Mutating a minibinder against an actinomycete SMP-30/gluconolactonase/LRE-like protein

The target is an SMP-30/Gluconolactonase/LRE-like region domain-containing protein from Actinomycetes: MRPGPLALVAALLLTTLAAPARATTDRHWPDVLRPAATNQFPEGVAWDPSRRALLVGSLTPARITAVAADATTTTVVTDPELPAFLGLEVDRAHQRIVAVHGAPGLPGGLAAYDLRTGTRAWSVPLPGAPNDVAVDPRGTAYVTDTTGSVYRVDRAGRVSTVVTDPRLGPELGVNGIAWHPDGYLLLATFVTGRLFRLQPGGELRELTLRTPLTGADGIALRRDGTLVVVTNALAPVPGASAAVHELVLRRDSALAYRVTPWADPAPTTVAATPHGDYVLDGHLDVLLGGGTSTDFVLRRR

The starting design is a minibinder of 81 residues: SEEELLARSTEVFVQALEAYENGELEEFFEARADPDDKFMQDFHVLFYLFVVDGDRDGDGETPEEIFRLMVAAMRHAMADQ

Folding the sequences together gives this model.
Amino acid sequence: MRPGPLALVAALLLTTLAAPARATTDRHWPDVLRPAATNQFPEGVAWDPSRRALLVGSLTPARITAVAADATTTTVVTDPELPAFLGLEVDRAHQRIVAVHGAPGLPGGLAAYDLRTGTRAWSVPLPGAPNDVAVDPRGTAYVTDTTGSVYRVDRAGRVSTVVTDPRLGPELGVNGIAWHPDGYLLLATFVTGRLFRLQPGGELRELTLRTPLTGADGIALRRDGTLVVVTNALAPVPGASAAVHELVLRRDSALAYRVTPWADPAPTTVAATPHGDYVLDGHLDVLLGGGTSTDFVLRRR
Amino acid sequence: SEEELLARSTEVFVQALEAYENGELEEFFEARADPDDKFMQDFHVLFYLFVVDGDRDGDGETPEEIFRLMVAAMRHAMADQ
């Protein structure tokens, strides 16, 4: 420590004054939401501040449902032309929902909807196996392709490739994606459990981990810059397990300061909200086993 | 409260960092060991993770930057209490 104790105290207080104004975590939002839902099997979740609700996708039909604090549901989007929704994200500044669509054996893509009306603005095809999406402050969407690519889709639906890189594969490769306010993307890979920074210009840099995030699916960046990573064992990868990992991001590494074996068996992703982090289990383990479901789970970390 | 967490974390961090630089860190935490003090238990674990072990992972973060990361972690750890 080079500065004196008083100078350090002043500097430390200044650096933490921007702590998020977190609402009380348990007044109006419960620890567990179990909305009734017949065979929806949602994989993605996003926070919608305009509705004060969690938006979830649906595997059949392609539907986006808003879940309120009392577990009531409202349909926001129905798109009969698409087979299913996977990852989704809310772009409040541009009044948009962007949702990855696809199904086994069918081409995938990204679709954009008006946040208030649910009206489709566009749907565009994407190569490979698109899975999850993040949005930057300009409304540009970035979509992960689990075969090893990240695509850019602008507000008008124009597609380009940001990067294709072997470190983002092999299949099942890059999965969870989040925009960092410092101007880059965070990426996590499922099979290899690695974490990366991706500049919009295509520069890919790995963040060193002491323990791999094997089974990494969805990720969310909290307002204070900490990262939440959901892992699962929905594919047979040695060492994968259902857990929620909480990390701090450093310049060249990330440190997991808490790892929680998860109560729900098949979590896929998480939404960071002013009311806490809600981890989605859409019962995809049941679906893969040929079963049916009557609800899904949103559990607060 | 958030203000109380920040104030206490700042005070203890400065003291712990001074003890660390003086080779007295083990004594510092031993003197403050209390099975009923959840704050000090979490702080002890996270100080070793971020400061002691963190010195090995990368140079270039200032003590202020490390403290910000550690307070973020403390905030979440304490919120579960």
């Amino acid at each position: 420590m080079r500065p004196g104790p008083l100078a350090l105290v002043a500097a430390l207080l200044l650096t933490t004054l921007a702590a998020p104004a977190r609402a009380t975590t348990d007044r109006h939002w419960p620890d567990v939401l179990r909305p009734a839902a017949t065979n929806q099997f949602p994989e993605g979740v996003a926070w919608d501040p305009s509705r004060r609700a969690l938006l979830v996708g649906s595997l059949t039909p392609a539907r986006i449902t808003a879940v309120a604090a009392d577990a009531t549901t409202t349909t926001v989007v129905t798109d009969p032309e698409l087979p299913a929704f996977l990852g989704l994200e809310v772009d409040r500044a541009h009044q948009r929902i962007v949702a990855v669509h696809g199904a086994p054996g069918l081409p995938g893509g990204l679709a954009a909807y008006d946040l208030r009306t649910g009206t489709r603005a566009w749907s565009v095809p994407l190569p490979g196996a698109p899975n999850d999406v993040a949005v930057d402050p300009r409304g540009t969407a970035y979509v992960t392709d689990t075969t090893g690519s990240v695509y850019r889709v602008d507000r008008a639906g124009r597609v380009s490739t940001v990067v294709t890189d072997p470190r983002l594969g092999p299949e099942l490769g890059v999965n969870g994606i989040a925009w960092h306010p410092d101007g880059y993307l965070l990426l996590a890979t499922f099979v290899t459990g690695r974490l990366f920074r991706l500049q919009p210009g295509g520069e890919l840099r790995e963040l060193t981990l002491r323990t791999p995030l094997t089974g990494a699916d969805g990720i969310a960046l909290r307002r204070d810059g900490t990262l939440v990573v959901v892992t699962n064992a929905l594919a047979p990868v040695p060492g994968a397990s259902a857990a929620v990992h909480e990390l701090v991001l450093r310049r060249d590494s990330a440190l997991a300061y808490r790892v929680t074996p998860w109560a729900d068996p098949a979590p896929t992703t998480v939404a960071a909200t002013p009311h806490g982090d809600y981890v989605l289990d859409g019962h995809l383990d049941v679906l893969l086993g040929g079963g049916t479901s009557t609800d899904f789970v949103l559990r607060r970390r | 409260s958030e203000e109380e967490l920040l104030a206490r974390s700042t005070e203890v961090f400065v003291q712990a960092l001074e003890a660390y630089e003086n080779g007295e860190l083990e004594e510092f935490f031993e003197a403050r060991a209390d099975p009923d003090d959840k704050f000090m238990q979490d702080f002890h674990v996270l100080f070793y993770l971020f400061v002691v072990d963190g010195d090995r992972d990368g140079d270039g973060e200032t003590p202020e930057e490390i403290f910000r990361l550690m307070v973020a972690a403390m905030r979440h750890a304490m919120a579960d209490q």

The site has two parts. Near the target's N-terminus, a helix presents a largely nonpolar surface of P5, L8, V9, A11, L12 and T16, which meets binder helices 1 and 4. Further along the target chain, strands and loops present V248, L255 and Y257 among the charged residues R210, R222, D224, R250, R251, R258 and R301. Binder helices 3 and 4 and the loop between them cover this arginine-rich region.

All structures and changes in binding described here are computed, with none measured at the bench. Each candidate is made from the best design so far, the incumbent, and compared with it.

When introduced into this binder, E61L is predicted to impair binding severely. Binder E61, in the loop between helices 3 and 4, lies against target R250, forms a salt bridge with it and hydrogen-bonds to the backbone of target R251. A leucine side chain can make neither polar interaction, which may explain why the candidate cannot be placed reliably on the target. The starting design remains the incumbent.

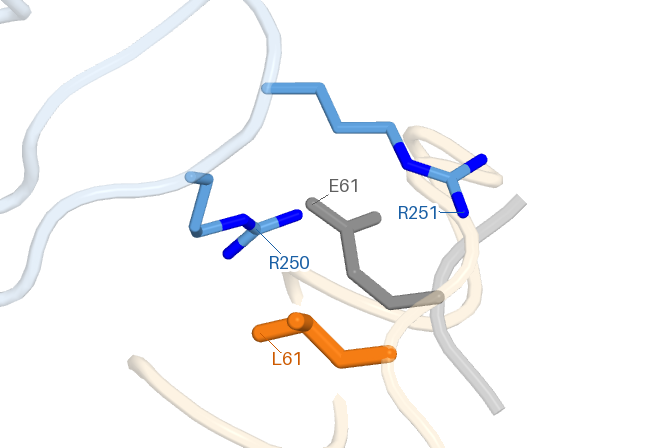
E61L is shown with the old side chain in gray, the new one in orange, and target R250 and R251 in blue. Here and below, any dashes link polar atoms that lie close in one sampled model; the description keeps to bonds found in a majority of the models.

After A77F, the binder is expected to bind more tightly. The alanine, in helix 4, only grazes target R258, whereas phenylalanine rests against both Y257 and R258. The ring probably covers surface that a methyl group cannot reach, and both a tyrosine and the long side chain of an arginine make good partners for it. This candidate becomes the incumbent.

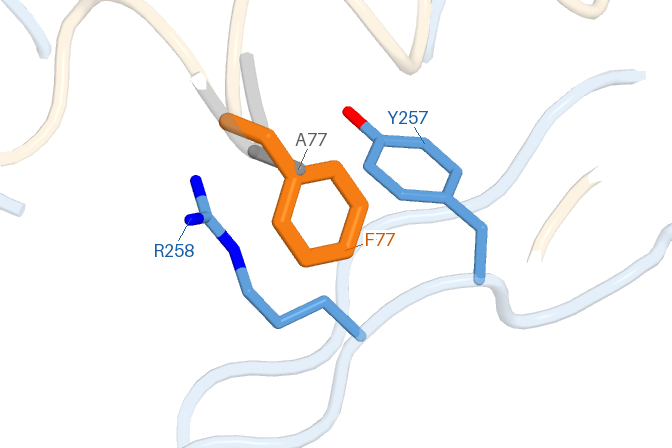
A77F is shown with target Y257 and R258.

Checked in silico, L6V+F13I looks like a major downgrade. Both positions lie in helix 1, where the incumbent's L6 contacts target L17 and its F13 brushes target L12. With the mutations, no dependable binding arrangement emerges. Both replacements are smaller and beta-branched, so they may lose reach or destabilize the helix, but their effects cannot be separated. The pair is dropped.

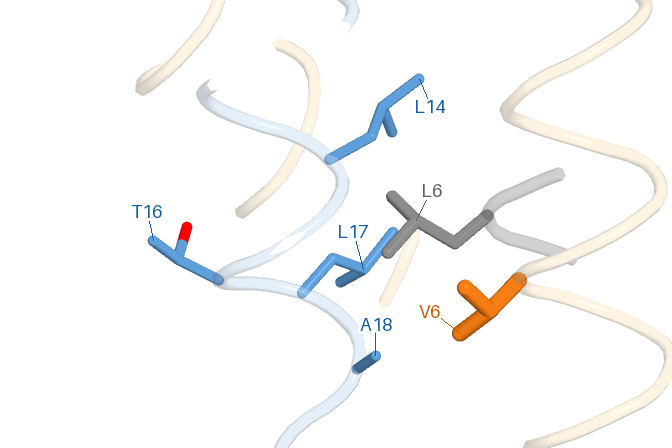
L6V is shown with target L14, T16, L17 and A18.

For E61L, now made on the incumbent carrying A77F, the predicted binding outlook is strongly negative. The loop glutamate has the same links to target R250 and R251 as before, and replacing it again leaves the binder's position uncertain. The added packing in helix 4 apparently cannot compensate, and the incumbent stands.

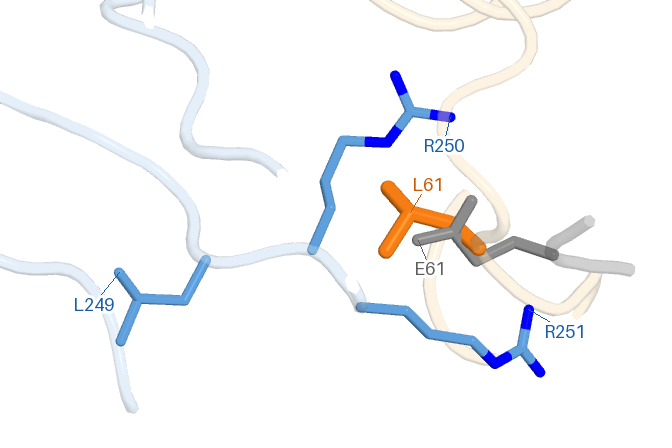
E61L is laid onto the earlier design's pose, beside target L249, R250 and R251.

F67M is expected to leave the strength of the complex about unchanged. Binder F67, in helix 4, sits against L12 and T16 of the target helix. Methionine keeps no consistent contact with the target, and the binder shifts. The contacts do not explain why this costs so little, though the result suggests that the ring is dispensable here. The incumbent keeps F67.

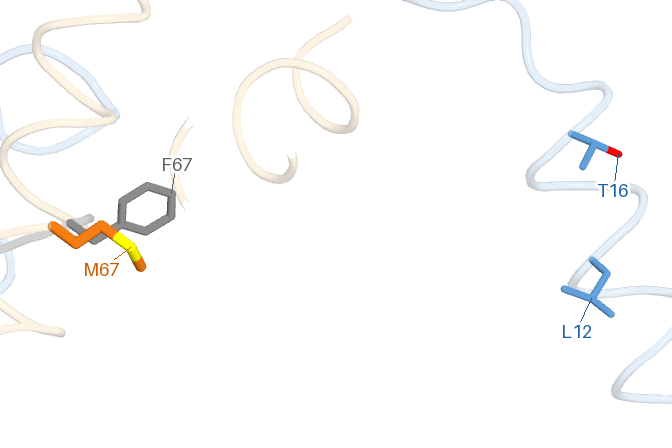
F67M is shown with target L12 and T16.

Provided L49F is present, the binder's hold on the target is predicted to tighten greatly. The leucine, in helix 3, contacts target L255 and Y257. Phenylalanine instead settles among V248, R250, S253, A254 and L255, and its backbone hydrogen-bonds to R250. The larger, flat side chain seems to fit this strand surface more fully.

The binder also repositions, so the benefit may extend beyond the ring. Binder L46 gains contact with target V248, binder F50 leaves target L255 and Y257 for R250, and binder D53 moves its backbone hydrogen bond from target R210 to R250. L49F is carried forward with A77F.

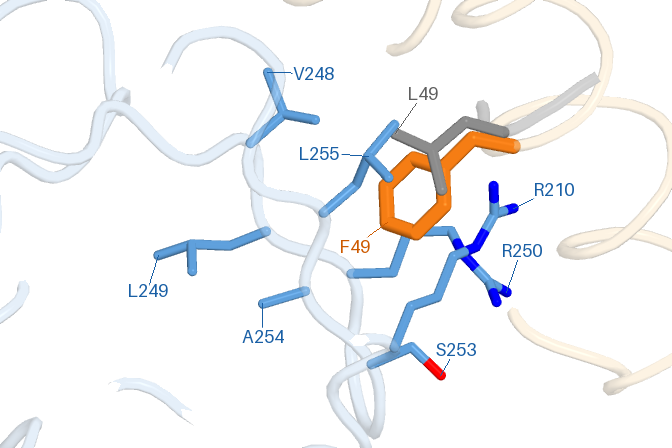
L49F is shown with the old binder laid onto the new pose, among target R210, V248, L249, R250, S253, A254 and L255.

Introducing A72H sharply impairs predicted binding. Binder A72, in helix 4, lies directly against target D224, and the histidine candidate finds no convincing placement. A plausible reading is that there is room here for a methyl group but too little for an imidazole ring. The alanine stays.

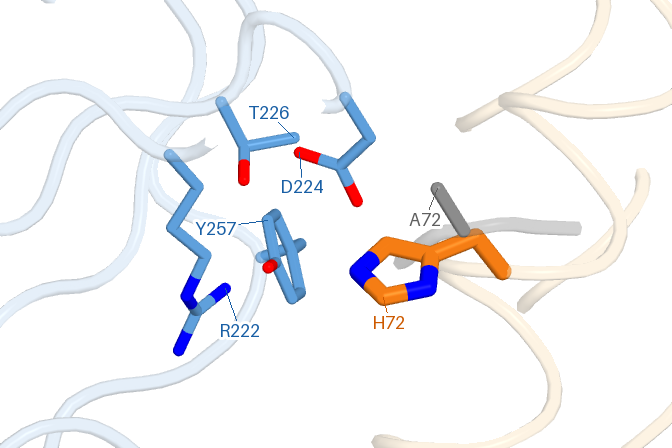
A72H is shown with target R222, D224, T226 and Y257.

After D53E+L69K, the binder is predicted to bind more tightly. In helix 3, D53 already has a salt bridge to target R210 and a backbone hydrogen bond to R250. The longer glutamate keeps both and adds a salt bridge to R250. In helix 4, L69 only skims target D224 and V248, whereas lysine donates a hydrogen bond to the backbone of target L249. Binder E64 also gains contact with target T15. Either new polar interaction could account for the improvement, and the two mutations enter the incumbent together.

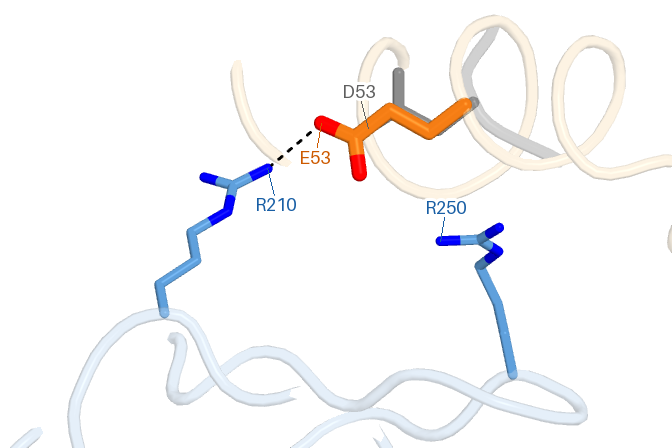
D53E is shown with target R210 and R250.

Examined computationally, V45E looks like a large step down. The valine, in helix 3, makes only glancing contact with target L255. Glutamate forms a salt bridge with target R210, but the binder shifts and its K38 comes close to that same positive charge. Binder L46 and F50 gain contacts, while helix 1 suffers: binder T10 and V14 lose target V9 and L8, and binder E21 loses its salt bridge to target R2. These costs appear to outweigh the new ion pair, and the candidate is set aside.

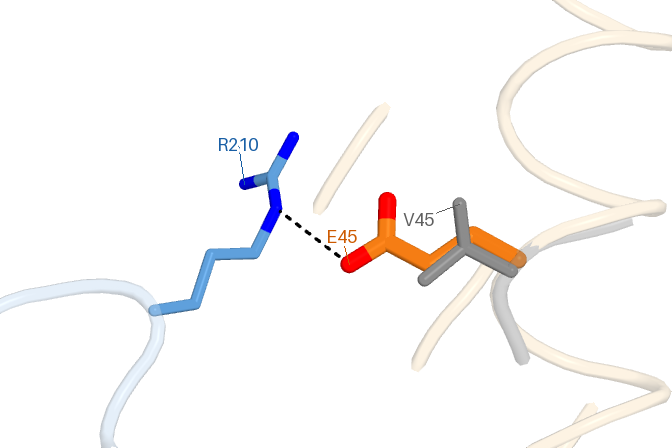
V45E is shown near target R210, with the old binder laid onto the new pose.

For D42L+V45E, the computed binding outlook is positive. Binder E45 again pairs with target R210 and now also rests on L255. Binder D42, also in helix 3, has no lasting target contact, and its leucine replacement just reaches target Y257. Elsewhere, binder H76 gains contact with Y257 as F77 loses it, and binder L46 leaves target V248.

Since V45E alone fares badly, D42L makes the difference when E45 is present, although its faint contact hardly explains why. Positions 42 and 45 are about a helical turn apart, so removing the aspartate may relieve repulsion between two acids. D42L is not tested alone, and both mutations are carried forward.

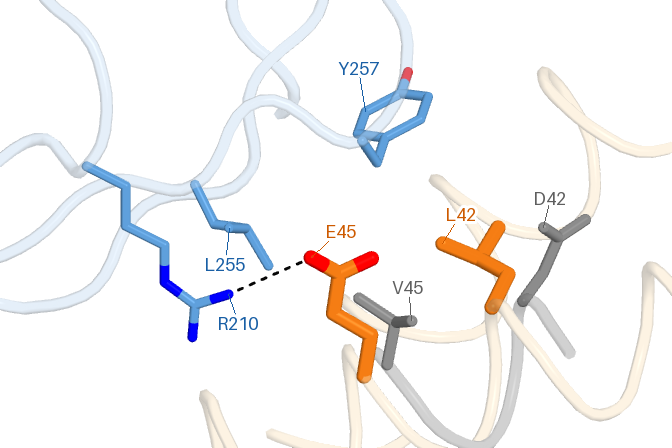
D42L+V45E is shown with target R210, L255 and Y257.

F49S+E61P is expected to weaken the complex greatly. Serine removes the helix 3 ring that lies among target V248, R250, S253, A254 and L255. Proline constrains the binder's loop at E61, which by now makes only light contact with target R250. No reliable complex is modelled. Loss of the ring is a likely cause, given the earlier gain from L49F, but a distorted loop could contribute. Neither mutation is kept.

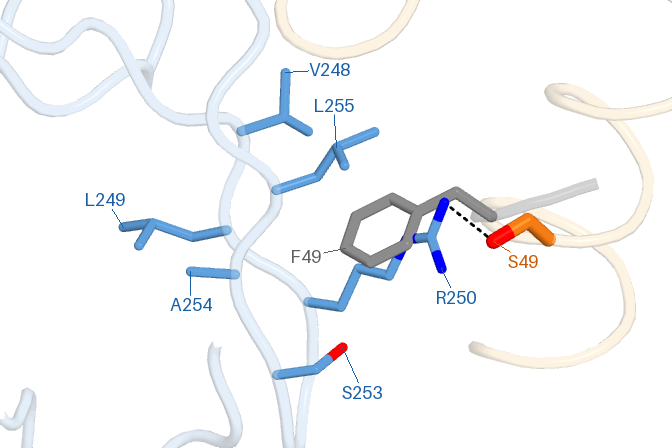
F49S is shown with target V248, L249, R250, S253, A254 and L255.

With D57E+H76N present, the binder's modelled hold on the target stays about the same. At the end of helix 3, D57 has a salt bridge to target R250 and a backbone hydrogen bond to R251, both of which dwindle to slight contact with glutamate. In helix 4, asparagine loses the interactions of H76 with target R222, but retains those with D224, Y257 and R258 and adds a hydrogen bond to Y257.

Elsewhere, binder L46 regains target V248 and binder R56 is no longer close to the like charge of target R250, while binder L6 and D59 lose packing contacts. Gains and losses may roughly cancel, and the incumbent is retained.

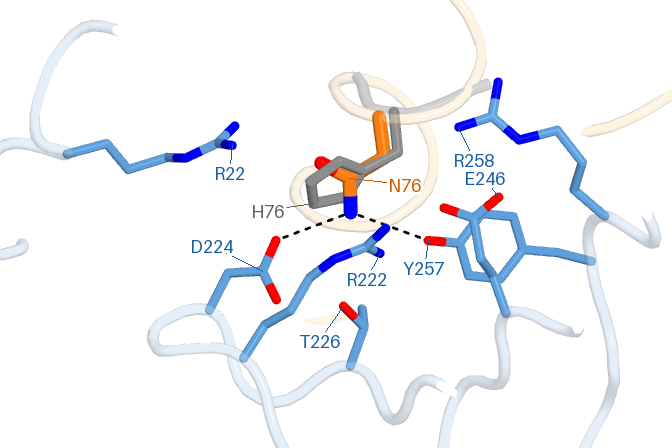
H76N is shown with target residues including R222, D224, Y257 and R258.

When introduced into the incumbent, F67Y has no clear effect on predicted binding. Tyrosine lies against target L12 and T16 just as phenylalanine does, and its hydroxyl appears to add nothing useful. The mutation is not adopted.

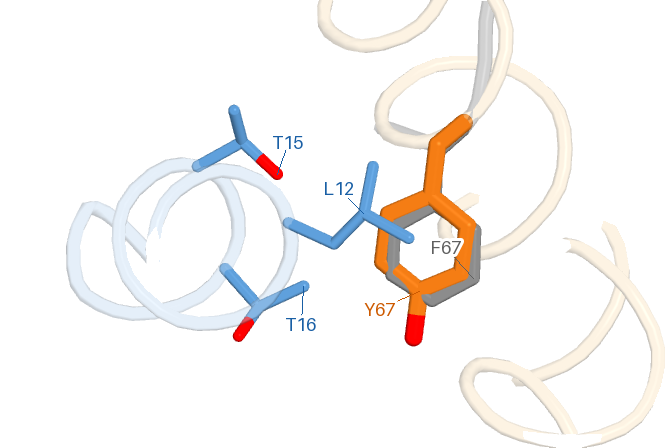
F67Y is shown with target L12, T15 and T16.

After F13Y, the binder is expected to bind much as before. Either ring at this helix 1 position contacts target L12. Binder L6 loses contact with target L13, and binder V71 with target T16, at no evident cost. The incumbent keeps F13.

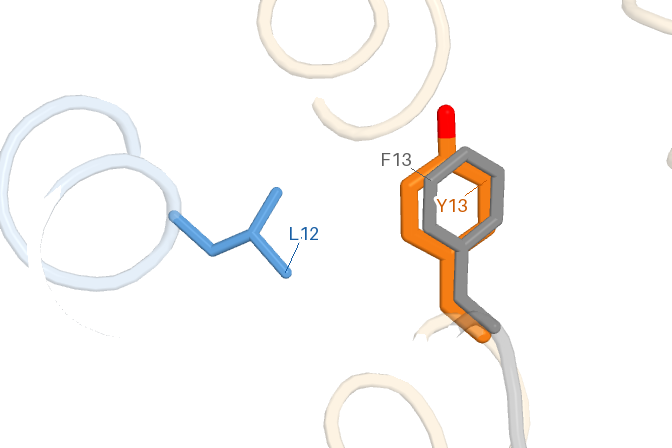
F13Y is shown with target L12.

The best design overall carries D42L+V45E+L49F+D53E+L69K+A77F and is predicted to bind far better than the start, through a confidently modelled interface: SEEELLARSTEVFVQALEAYENGELEEFFEARADPDDKFMQLFHELFYFFVVEGDRDGDGETPEEIFRKMVAAMRHFMADQ

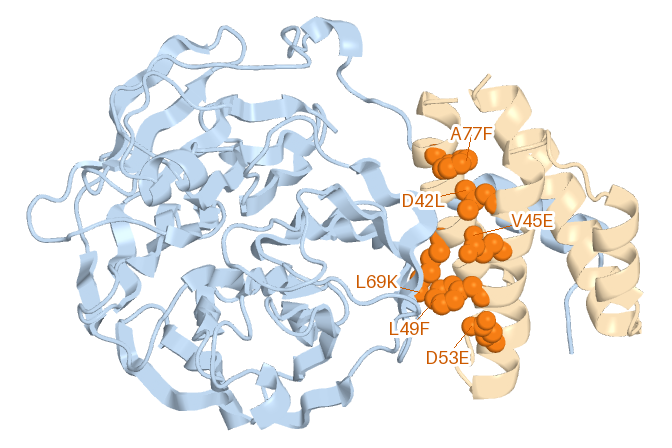
The final complex is shown with the target in pale blue, the binder in pale orange and the side chains that differ from the start as orange spheres.

The predictions favor a binder that lays aromatic rings on the target's strands and meets the surrounding arginines with acids. Binder F49 gives the largest gain, on the patch around target V248 and L255, and binder F77 adds packing against target R258. Binder E45, E53, D57 and D59 pair with the cluster of target R210, R250 and R251, while binder D80 meets target R258 and R301. Of these, E45 is favored only alongside L42, and E53 is supported jointly with the hydrogen-bond donor K69. A hydrogen-bonding side chain at binder position 76 appears to suit target D224.

Against the target helix, the favored design keeps a largely nonpolar face of L6, T10, F13 and V14, with tyrosine tolerated at 13 and either tyrosine or methionine at 67. The predictions argue against leucine in place of binder E61, the bulk of histidine at 72, an acid at 45 while D42 remains, and the pairs L6V+F13I and F49S+E61P.